# Side-chain swaps in a nanobody against a Dysgonomonas winged helix protein

The target is a winged helix-turn-helix domain-containing protein from Dysgonomonas.

Target sequence: MENFIRSNAENIWELLCERGQMTIRQIGEHTHCRDAIIFMSIGYLVKEDKINIEDKSGTLYFESRNTITEIYY

Starting nanobody, numbered sequentially along the chain: QVQLVESGGGLVQAGGSLRLSCAASGFTDGVSIVWWYRQAPGKEREWVAAILNVEDYTWYADSVKGRFTISRDNAKNTVYLQMNSLKPEDTAVYYCNVQNFLTGSGLEDYWGQGTQVTVSA

Predicted starting complex, target first:
């Protein structure tokens, strides 16, 4: 389970780095993961300080945090 | 604003069982993840289990899979961690954490104070 969470979270983080801000729906379209997996992965990434969340007109957007401390983690 | 109250820790012999509770007050609507973490003295913090409120989706660390069960009671806004077949290496302070994904507010993250679990040989 831990490897599964880490693997999905890393894939999602890389996707966000490449494509910029995305919603849950857009992440699902690109990863083919269920919403449950996406939320758990995002929750994990937030605890690793790798994700920002922005509310745009009632829709949550997720984006990577590319700080010096986050390079290649 | 969410307030968390943890309970159910204590002293138990190896092979025994305990049930931890994480009760939330002031809960808001939205997608929420409840995590249980643990930390033993001199060791790194370890993720134990998680449950998502919008689907029947649960996650367990390999070290506890088959022995621990996470569940929720939505009527009481309470998440439980049932710990069976306890081992001395399960000795730690157990923390619950609530992540709320709220439209209009973004992410909210709340921690409990922790509850001690001690498993004697």
């Amino acid at each position: 389970m831990e490897n599964f969470i880490r693997s999905n979270a890393e894939n999602i983080w890389e996707l966000l780095c490449e494509r910029g801000q995305m919603t849950i729906r857009q992440i699902g379209e690109h990863t083919h993961c269920r919403d449950a997996i996406i939320f758990m992965s995002i929750g994990y990434l937030v605890k690793e300080d790798k994700i920002n969340i922005e509310d745009k007109s009632g829709t949550l957007y997720f984006e990577s945090r590319n700080t010096i401390t986050e390079i290649y983690y | 604003q969410v307030q968390l109250v943890e309970s159910g820790g204590g002293l138990v012999q190896a092979g025994g069982s305990l049930r931890l509770s994480c009760a939330a007050s002031g809960f808001t609507d939205g997608v929420s993840i409840v995590w249980w973490y643990r930390q033993a003295p001199g060791k790194e913090r370890e993720w134990v289990a998680a449950i998502l409120n919008v689907e029947d989706y649960t996650w367990y660390a390999d070290s506890v899979k088959g022995r621990f069960t996470i569940s929720r009671d939505n009527a009481k806004n309470t998440v439980y961690l049932q710990m069976n077949s306890l081992k001395p290496e399960d000795t730690a302070v157990y923390y619950c954490n609530v992540q709320n994904f709220l439209t209009g507010s973004g992410l909210e993250d709340y921690w409990g104070q922790g509850t001690q679990v001690t498993v004697s040989a």

All structures and binding changes here are computed predictions, not experimental observations.

## Trial 1: Leu52→Val and Thr103→Pro

The nanobody's Leu52, in CDR2, rests on the target's Ala36, and Thr103, in CDR3, touches the target's Gly58. Swapping both is predicted to enhance affinity, so this variant becomes the parent.

Val52 lies against the target's Met40, the neighboring Val54 picks up Ala36, and Pro103 only grazes the target. A shorter side chain may seat CDR2 better, and proline may stiffen CDR3, but this trial cannot separate the two.

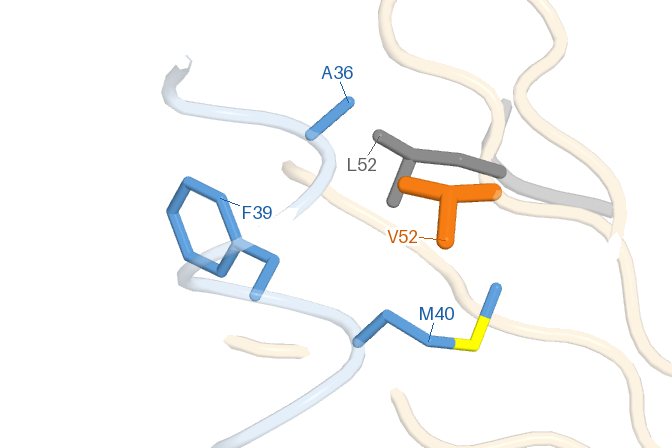
Leu52→Val beside Ala36, Phe39 and Met40, with the old side chain gray, the new one orange and target residues blue. Only one of the repeated predictions is pictured each time, with dashes for its possible hydrogen bonds; the text goes by what most predictions agree on, which may be fewer bonds.

## Trial 2: Trp35→Phe

Trp35, in CDR1, covers the target's Met40, Gly43 and Tyr44. Introduced into this parent, Trp35→Phe is a large setback for predicted binding.

Phe35 keeps only Gly43, and the nanobody's Trp59 and Lys65 lose the target's Glu2. With these neighbors, the smaller ring probably leaves the surface underfilled. Trp35 stays.

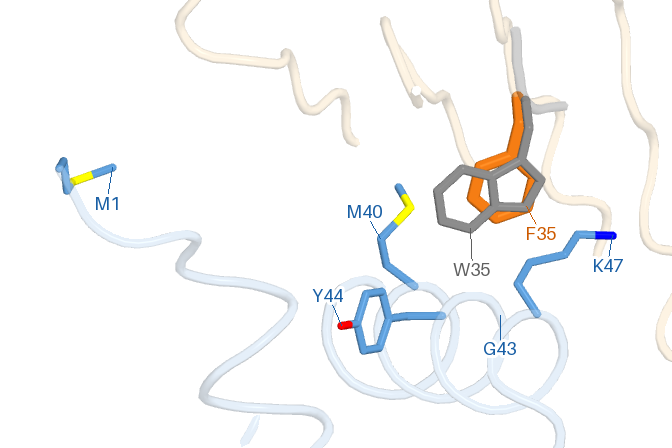
Trp35→Phe with target Met1, Met40, Gly43, Tyr44 and Lys47.

## Trial 3: Gln99→Leu

Gln99, in CDR3, hydrogen-bonds to the backbone of the target's Gly43 and leans on Gly43 and Lys47. The Leu99 variant's modelled affinity is about the same as the parent's.

Leucine cannot make that bond and touches the target's Val46 instead. The new hydrophobic contact may roughly offset the loss. The swap is not kept.

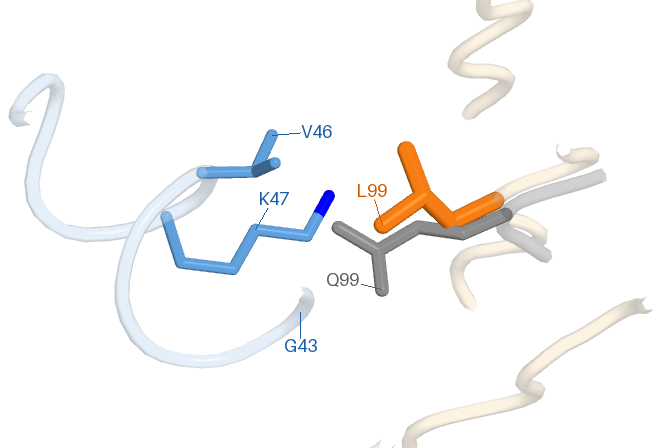
Gln99→Leu with target Gly43, Val46 and Lys47.

## Trial 4: Ile33→Phe, Pro103→Gln and Gly104→Tyr

Ile33, in CDR1, touches the target's Met40. In CDR3, Pro103 skims the surface and the Gly104 backbone hydrogen-bonds to the target's Asp55. The three swaps sharply reduce predicted affinity and are dropped.

No reliable binding arrangement emerges, so there are no new contacts to read. Either added ring could crowd the interface, but no single swap can be blamed.

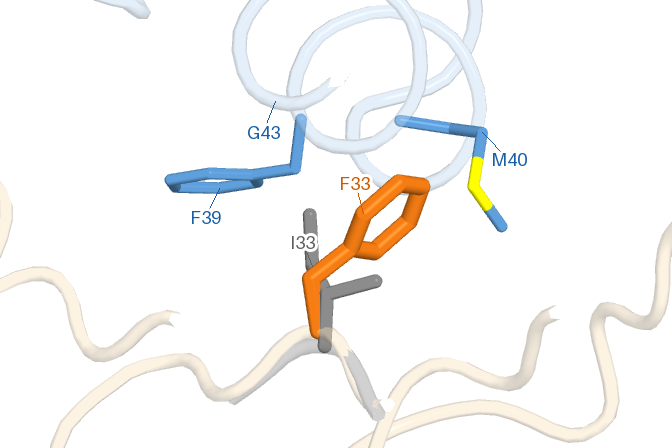
Ile33→Phe, laid onto the parent's pose, with target Phe39, Met40 and Gly43.

## Trial 5: Tyr57→Pro, Gly104→Ile and Gly106→Arg

Tyr57, in CDR2, spans the target's Ile5, Ala36, Ile37 and Met40. Gly104 bonds to the target's Asp55, and Gly106 brushes that same region. Together these swaps are a major setback for computed binding, and the parent stands.

Pro57 retains only Ala36, Ile104 loses the backbone bond, and Arg106 finds no lasting partner. Losing the broad aromatic cover and restricting a glycine-rich loop could both contribute.

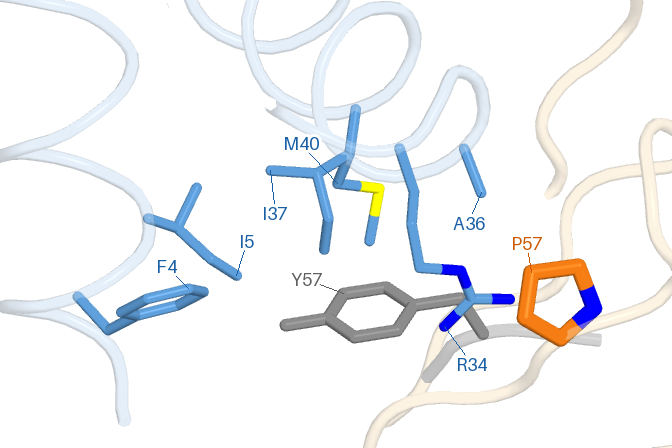
Tyr57→Pro with target Phe4, Ile5, Arg34, Ala36, Ile37 and Met40.

## Trial 6: Ala50→Val

Ala50, in CDR2, touches the target's Met40. The Val50 variant's predicted affinity is higher, making it the new parent.

Valine keeps that contact while its neighbors shift. The nanobody's Trp47, Tyr57 and Trp59 gain the target's Ile5, Arg34 and Phe4, respectively, while Ile33 loses Met40. The extra methyl groups plausibly fill space beside the methionine in this Trp35 background.

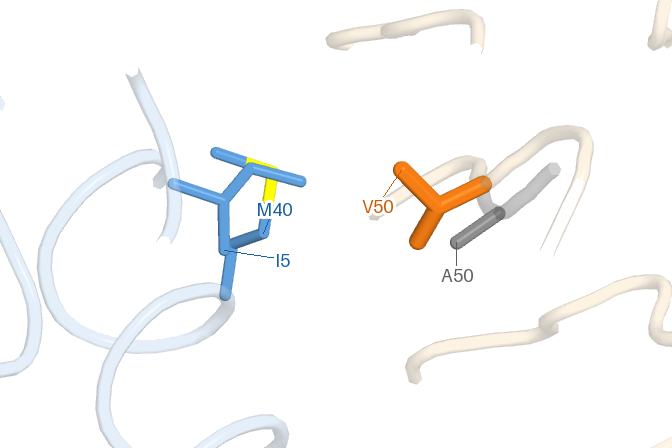
Ala50→Val with target Ile5 and Met40.

## Trial 7: Gln99→Leu

Gln99 still touches the target's Gly43 and bonds to its backbone, now in a parent carrying Val50. Here the swap greatly reduces predicted affinity and is dropped.

Leu99 contacts the target's Gly43, Val46 and Lys47, but the hydrogen bond goes and the nanobody's framework Tyr37 loses Lys47. The contacts do not fully explain the contrast with trial 3. Perhaps Val50 and Trp35 together leave less room to adjust.

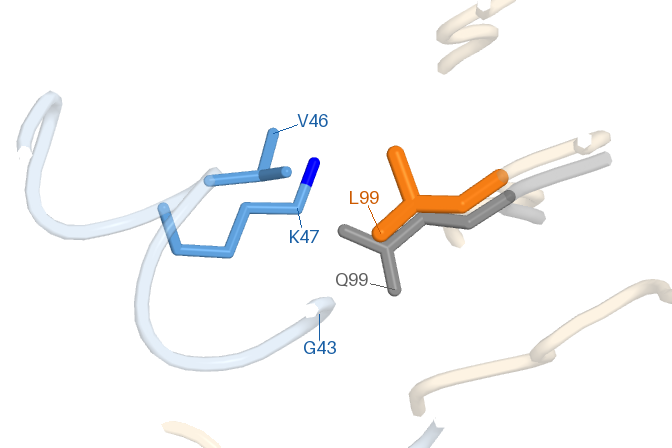
Gln99→Leu with target Gly43, Val46 and Lys47.

## Trial 8: Trp35→Phe and Val54→Ile

In this parent, Trp35 reaches the target's Ile5, Gly43, Tyr44 and Lys47, while Val54, in CDR2, sits on the target's Ala36. The pair of swaps is a large setback for modelled binding, and neither is kept.

Ile54 adds the target's Phe39, but Phe35 holds only Gly43, and the salt bridge from the nanobody's Asp109 to Lys47 disappears. The resemblance to trial 2 casts suspicion on the smaller ring.

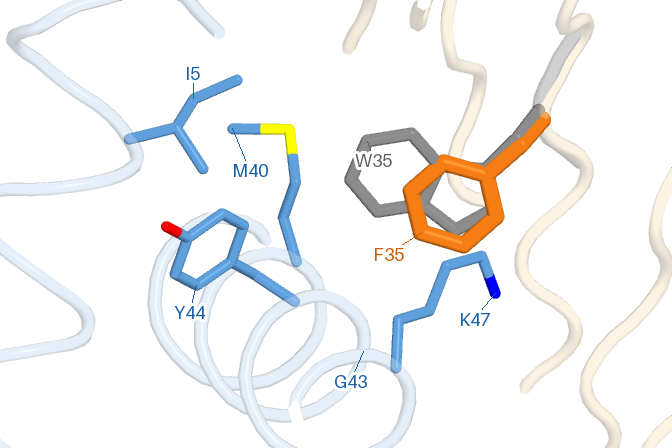
Trp35→Phe with target Ile5, Met40, Gly43, Tyr44 and Lys47.

## Trial 9: Trp35→Phe

Now Trp35 alone is swapped, from the same position against the target's Ile5, Gly43, Tyr44 and Lys47. The variant's expected affinity is far lower than the parent's.

The model cannot place it with confidence. Phe35 is therefore enough to cause a large loss in this background, without Ile54. Trp35 stays.

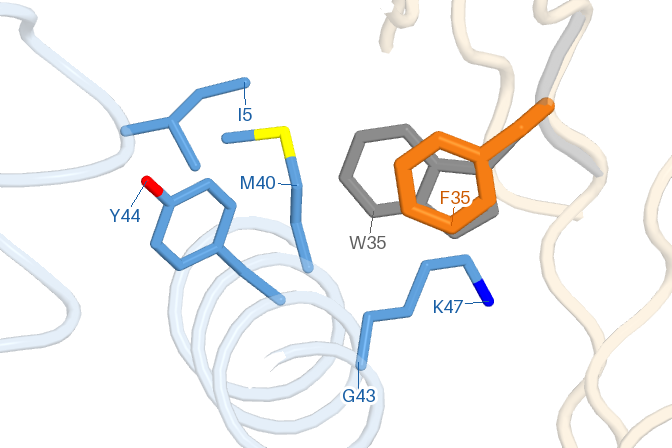
Trp35→Phe, laid onto the parent's pose, with target Ile5, Met40, Gly43, Tyr44 and Lys47.

## Trial 10: Trp35→Phe, Val54→Ile and Gln99→Leu

Trp35 and Gln99 both meet the target at Gly43, and Val54 touches its Ala36. The combined swaps reduce predicted affinity, so the parent is unchanged.

Phe35 touches the target's Gly43 and Lys47, Leu99 covers those plus Val46, and Ile54 adds Phe39. The drop is milder than in trial 8, which differs only in having Gln99. That suggests leucine partly compensates for the smaller ring.

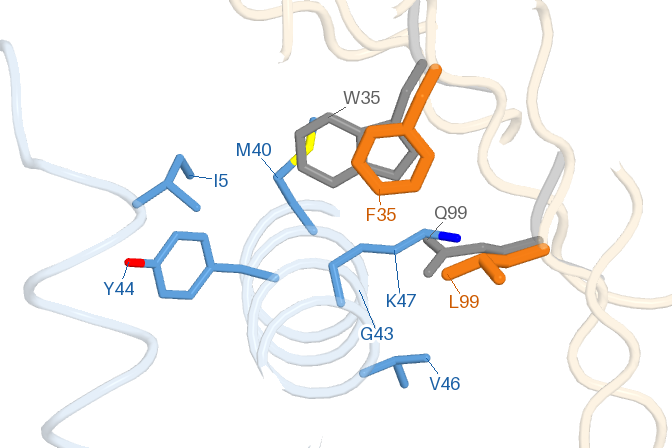
Trp35→Phe and Gln99→Leu with target Ile5, Met40, Gly43, Tyr44, Val46 and Lys47.

## Trial 11: Ile33→Thr

Ile33 lies against the target's Phe39 in this parent. Introducing threonine is a severe setback for predicted binding and is not carried forward.

No dependable complex is found. Threonine keeps the branched shape but is smaller and polar, which probably suits the greasy surface around Phe39 poorly.

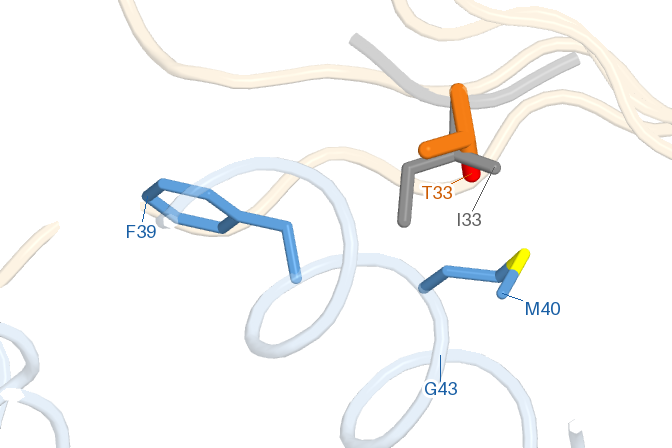
Ile33→Thr, laid onto the parent's pose, with target Phe39, Met40 and Gly43.

## Trial 12: Val52→Leu

Val52 touches the target's Ala36 and Met40, and this swap restores the starting residue. The variant's computed affinity is lower, so Val52 stays.

Leucine touches the same two residues, so the contacts alone give no explanation. The compact valine may simply fit better. This supports a role for Val52 in trial 1, though Pro103's share remains unknown.

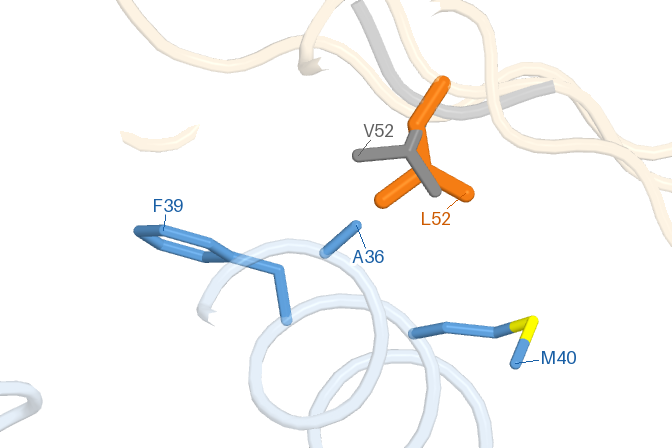
Val52→Leu with target Ala36, Phe39 and Met40.

## Trial 13: Ile33→Leu and Leu107→Ala

Ile33 touches the target's Phe39, and Leu107, in CDR3, covers the target's Val46 and Ile53. These swaps strongly reduce predicted affinity and are discarded.

Leu33 reaches both Phe39 and Met40, whereas Ala107 loses Val46 and hardly reaches Ile53. Uncovering that hydrophobic patch is a likely cause, although the changed branching at position 33 could also matter.

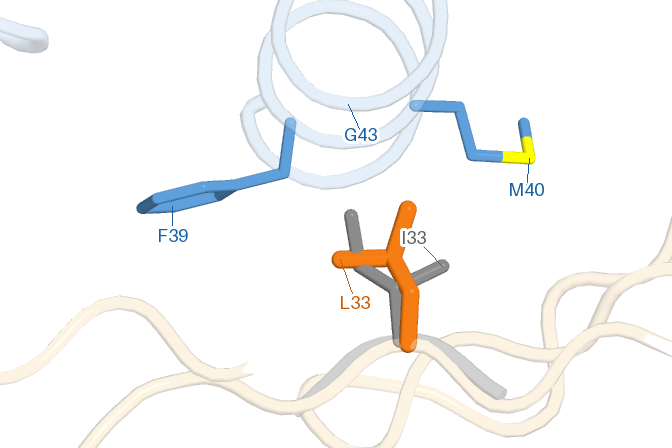
Ile33→Leu with target Phe39, Met40 and Gly43.

## Trial 14: Trp35→Phe, Val50→Ala and Gln99→Leu

Trp35 touches the target's Ile5, Gly43, Tyr44 and Lys47, Val50 touches its Met40, and Gln99 bonds to the backbone of its Gly43. Introduced together, the swaps are an improvement for predicted binding, and this variant becomes the parent.

Phe35 and Leu99 share Gly43 and Lys47, with Leu99 also reaching Val46. Ala50 keeps Met40, and the nanobody's Ile33 moves back onto it from Phe39.

This design is the trial 1 variant plus Phe35 and Leu99. In that background, Phe35 alone is predicted to be very harmful and Leu99 alone neutral, so the gain depends on the pairing. The smaller ring may let leucine settle against the helix, while leucine covers surface the ring leaves open. Trial 10 has the same pair with Val50 and Ile54, so at least one of those seems to interfere.

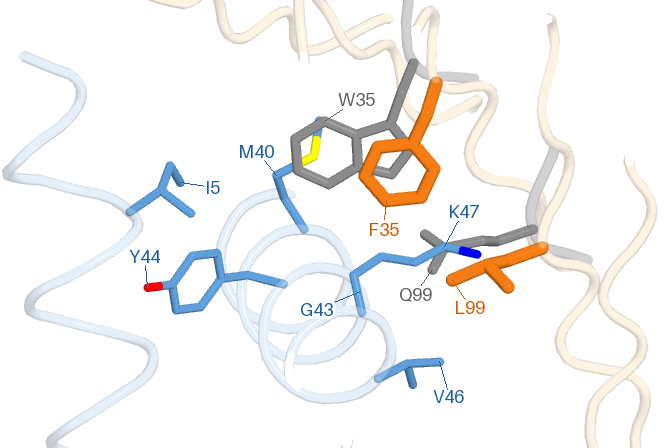
Trp35→Phe and Gln99→Leu with target Ile5, Met40, Gly43, Tyr44, Val46 and Lys47.

## Trial 15: Phe101→Val

Phe101, in CDR3, nestles among the target's Phe39, Ile42 and Phe62. The Val101 variant's predicted affinity is far below the parent's, and it is dropped.

Its placement on the target is uncertain. Valine is hydrophobic but probably too short to fill this aromatic-lined site between helix and strand.

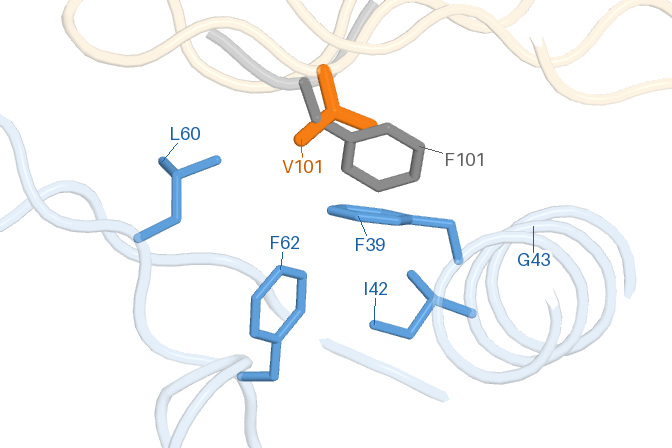
Phe101→Val with target Phe39, Ile42, Gly43, Leu60 and Phe62.

## Trial 16: Val54→Ile and Gly104→Asn

Val54 touches the target's Asp35 and Ala36, and the Gly104 backbone bonds to the target's Asp55. The two swaps are about neutral for modelled affinity, and the parent is retained.

Ile54 adds the target's Phe39. Asn104 keeps the backbone bond and makes another to the backbone of the target's Gly58. The added contacts bring no clear benefit, perhaps because they are peripheral or because the swaps offset each other.

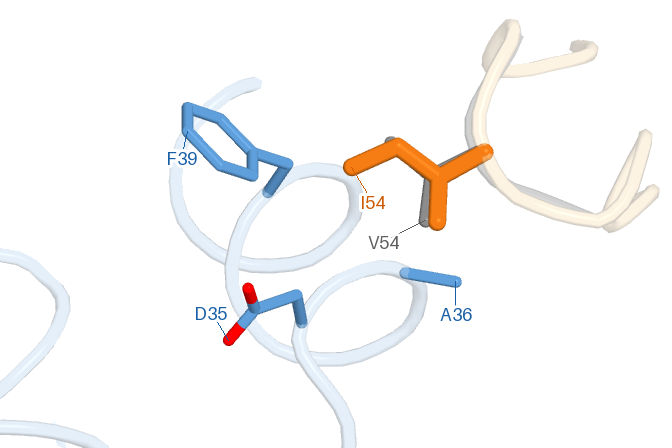
Val54→Ile with target Asp35, Ala36 and Phe39.

## Trial 17: Phe35→Ile, Val52→Met and Val54→Ala

Phe35 touches the target's Gly43 and Lys47, Val52 its Ala36 and Met40, and Val54 its Asp35 and Ala36. This combination is a large setback for expected binding and is not adopted.

The model settles on no trustworthy arrangement. Removing the flat ring, lengthening residue 52 and trimming residue 54 could each spoil the fit along the helix.

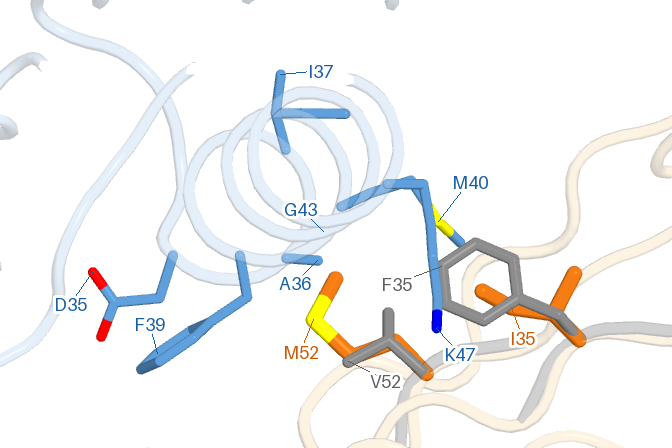
Val52→Met and Phe35→Ile, laid onto the parent's pose, with target Asp35, Ala36, Ile37, Phe39, Met40, Gly43 and Lys47.

## Trial 18: Phe101→Thr

Phe101 again starts out against the target's Phe39, Ile42 and Phe62. The Thr101 variant's predicted affinity is much lower, so Phe101 stays.

No convincing bound structure results. Since the similarly sized, nonpolar valine also fares badly, losing the large ring probably matters more than adding a hydroxyl.

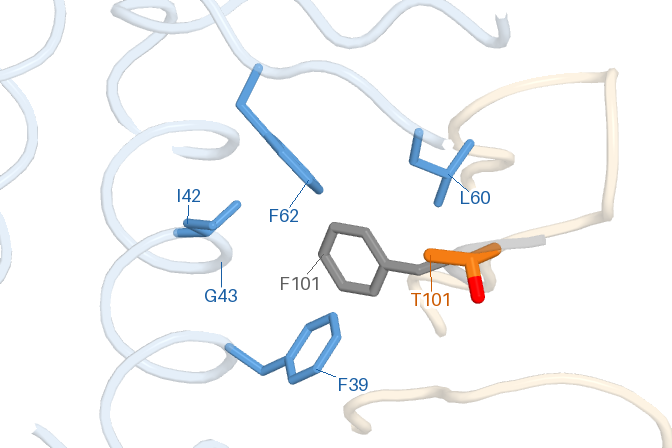
Phe101→Thr, laid onto the parent's pose, with target Phe39, Ile42, Gly43, Leu60 and Phe62.

## The resulting design

The best design is the trial 14 variant, carrying Trp35→Phe, Leu52→Val, Gln99→Leu and Thr103→Pro. It is predicted to bind far better than the starting nanobody, with a confidently modelled interface.

Final sequence: QVQLVESGGGLVQAGGSLRLSCAASGFTDGVSIVFWYRQAPGKEREWVAAIVNVEDYTWYADSVKGRFTISRDNAKNTVYLQMNSLKPEDTAVYYCNVLNFLPGSGLEDYWGQGTQVTVSA

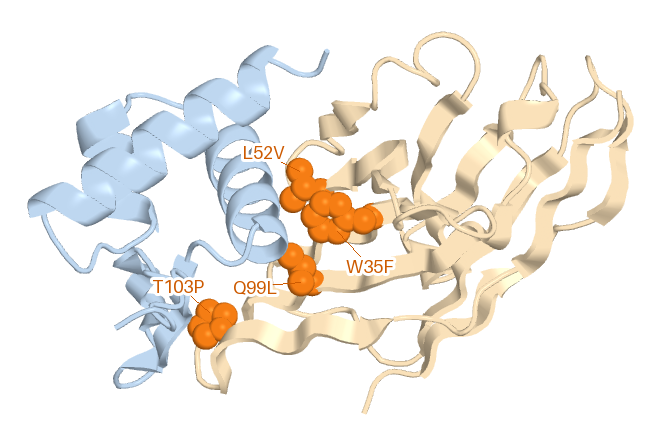
The whole final complex, target pale blue and nanobody pale orange, with side chains that differ from the start as orange spheres.

## What this target wants from a binder

The predictions favor closely fitted hydrophobic cover along the target's helix from Asp35 to Lys47. Around the target's Ala36, Phe39 and Met40, they favor nonpolar Ile33 over threonine and compact Val52 over leucine. The site lined by the target's Phe39, Ile42 and Phe62 prefers the large ring of the nanobody's Phe101 to either small replacement.

Over the target's Gly43, Val46 and Lys47, nanobody positions 35, 50 and 99 are best chosen together. Phe35, Ala50 and Leu99 form the most favored set, followed by Trp35, Val50 and Gln99.

The nanobody's Tyr57 and Trp59 cover the target's Ile5 and Met40, and Leu107 covers its Val46 and Ile53. Polar support comes from nanobody Glu55 to target Arg34, Asn97 and Asp109 to target Lys47, and the Gly104 backbone to target Asp55. These look worth preserving, though none is tested alone.

The predictions argue against shrinking Phe101, making position 33 polar, or pairing Phe35 with Gln99. They also give no reason to favor a swap just because it adds contacts.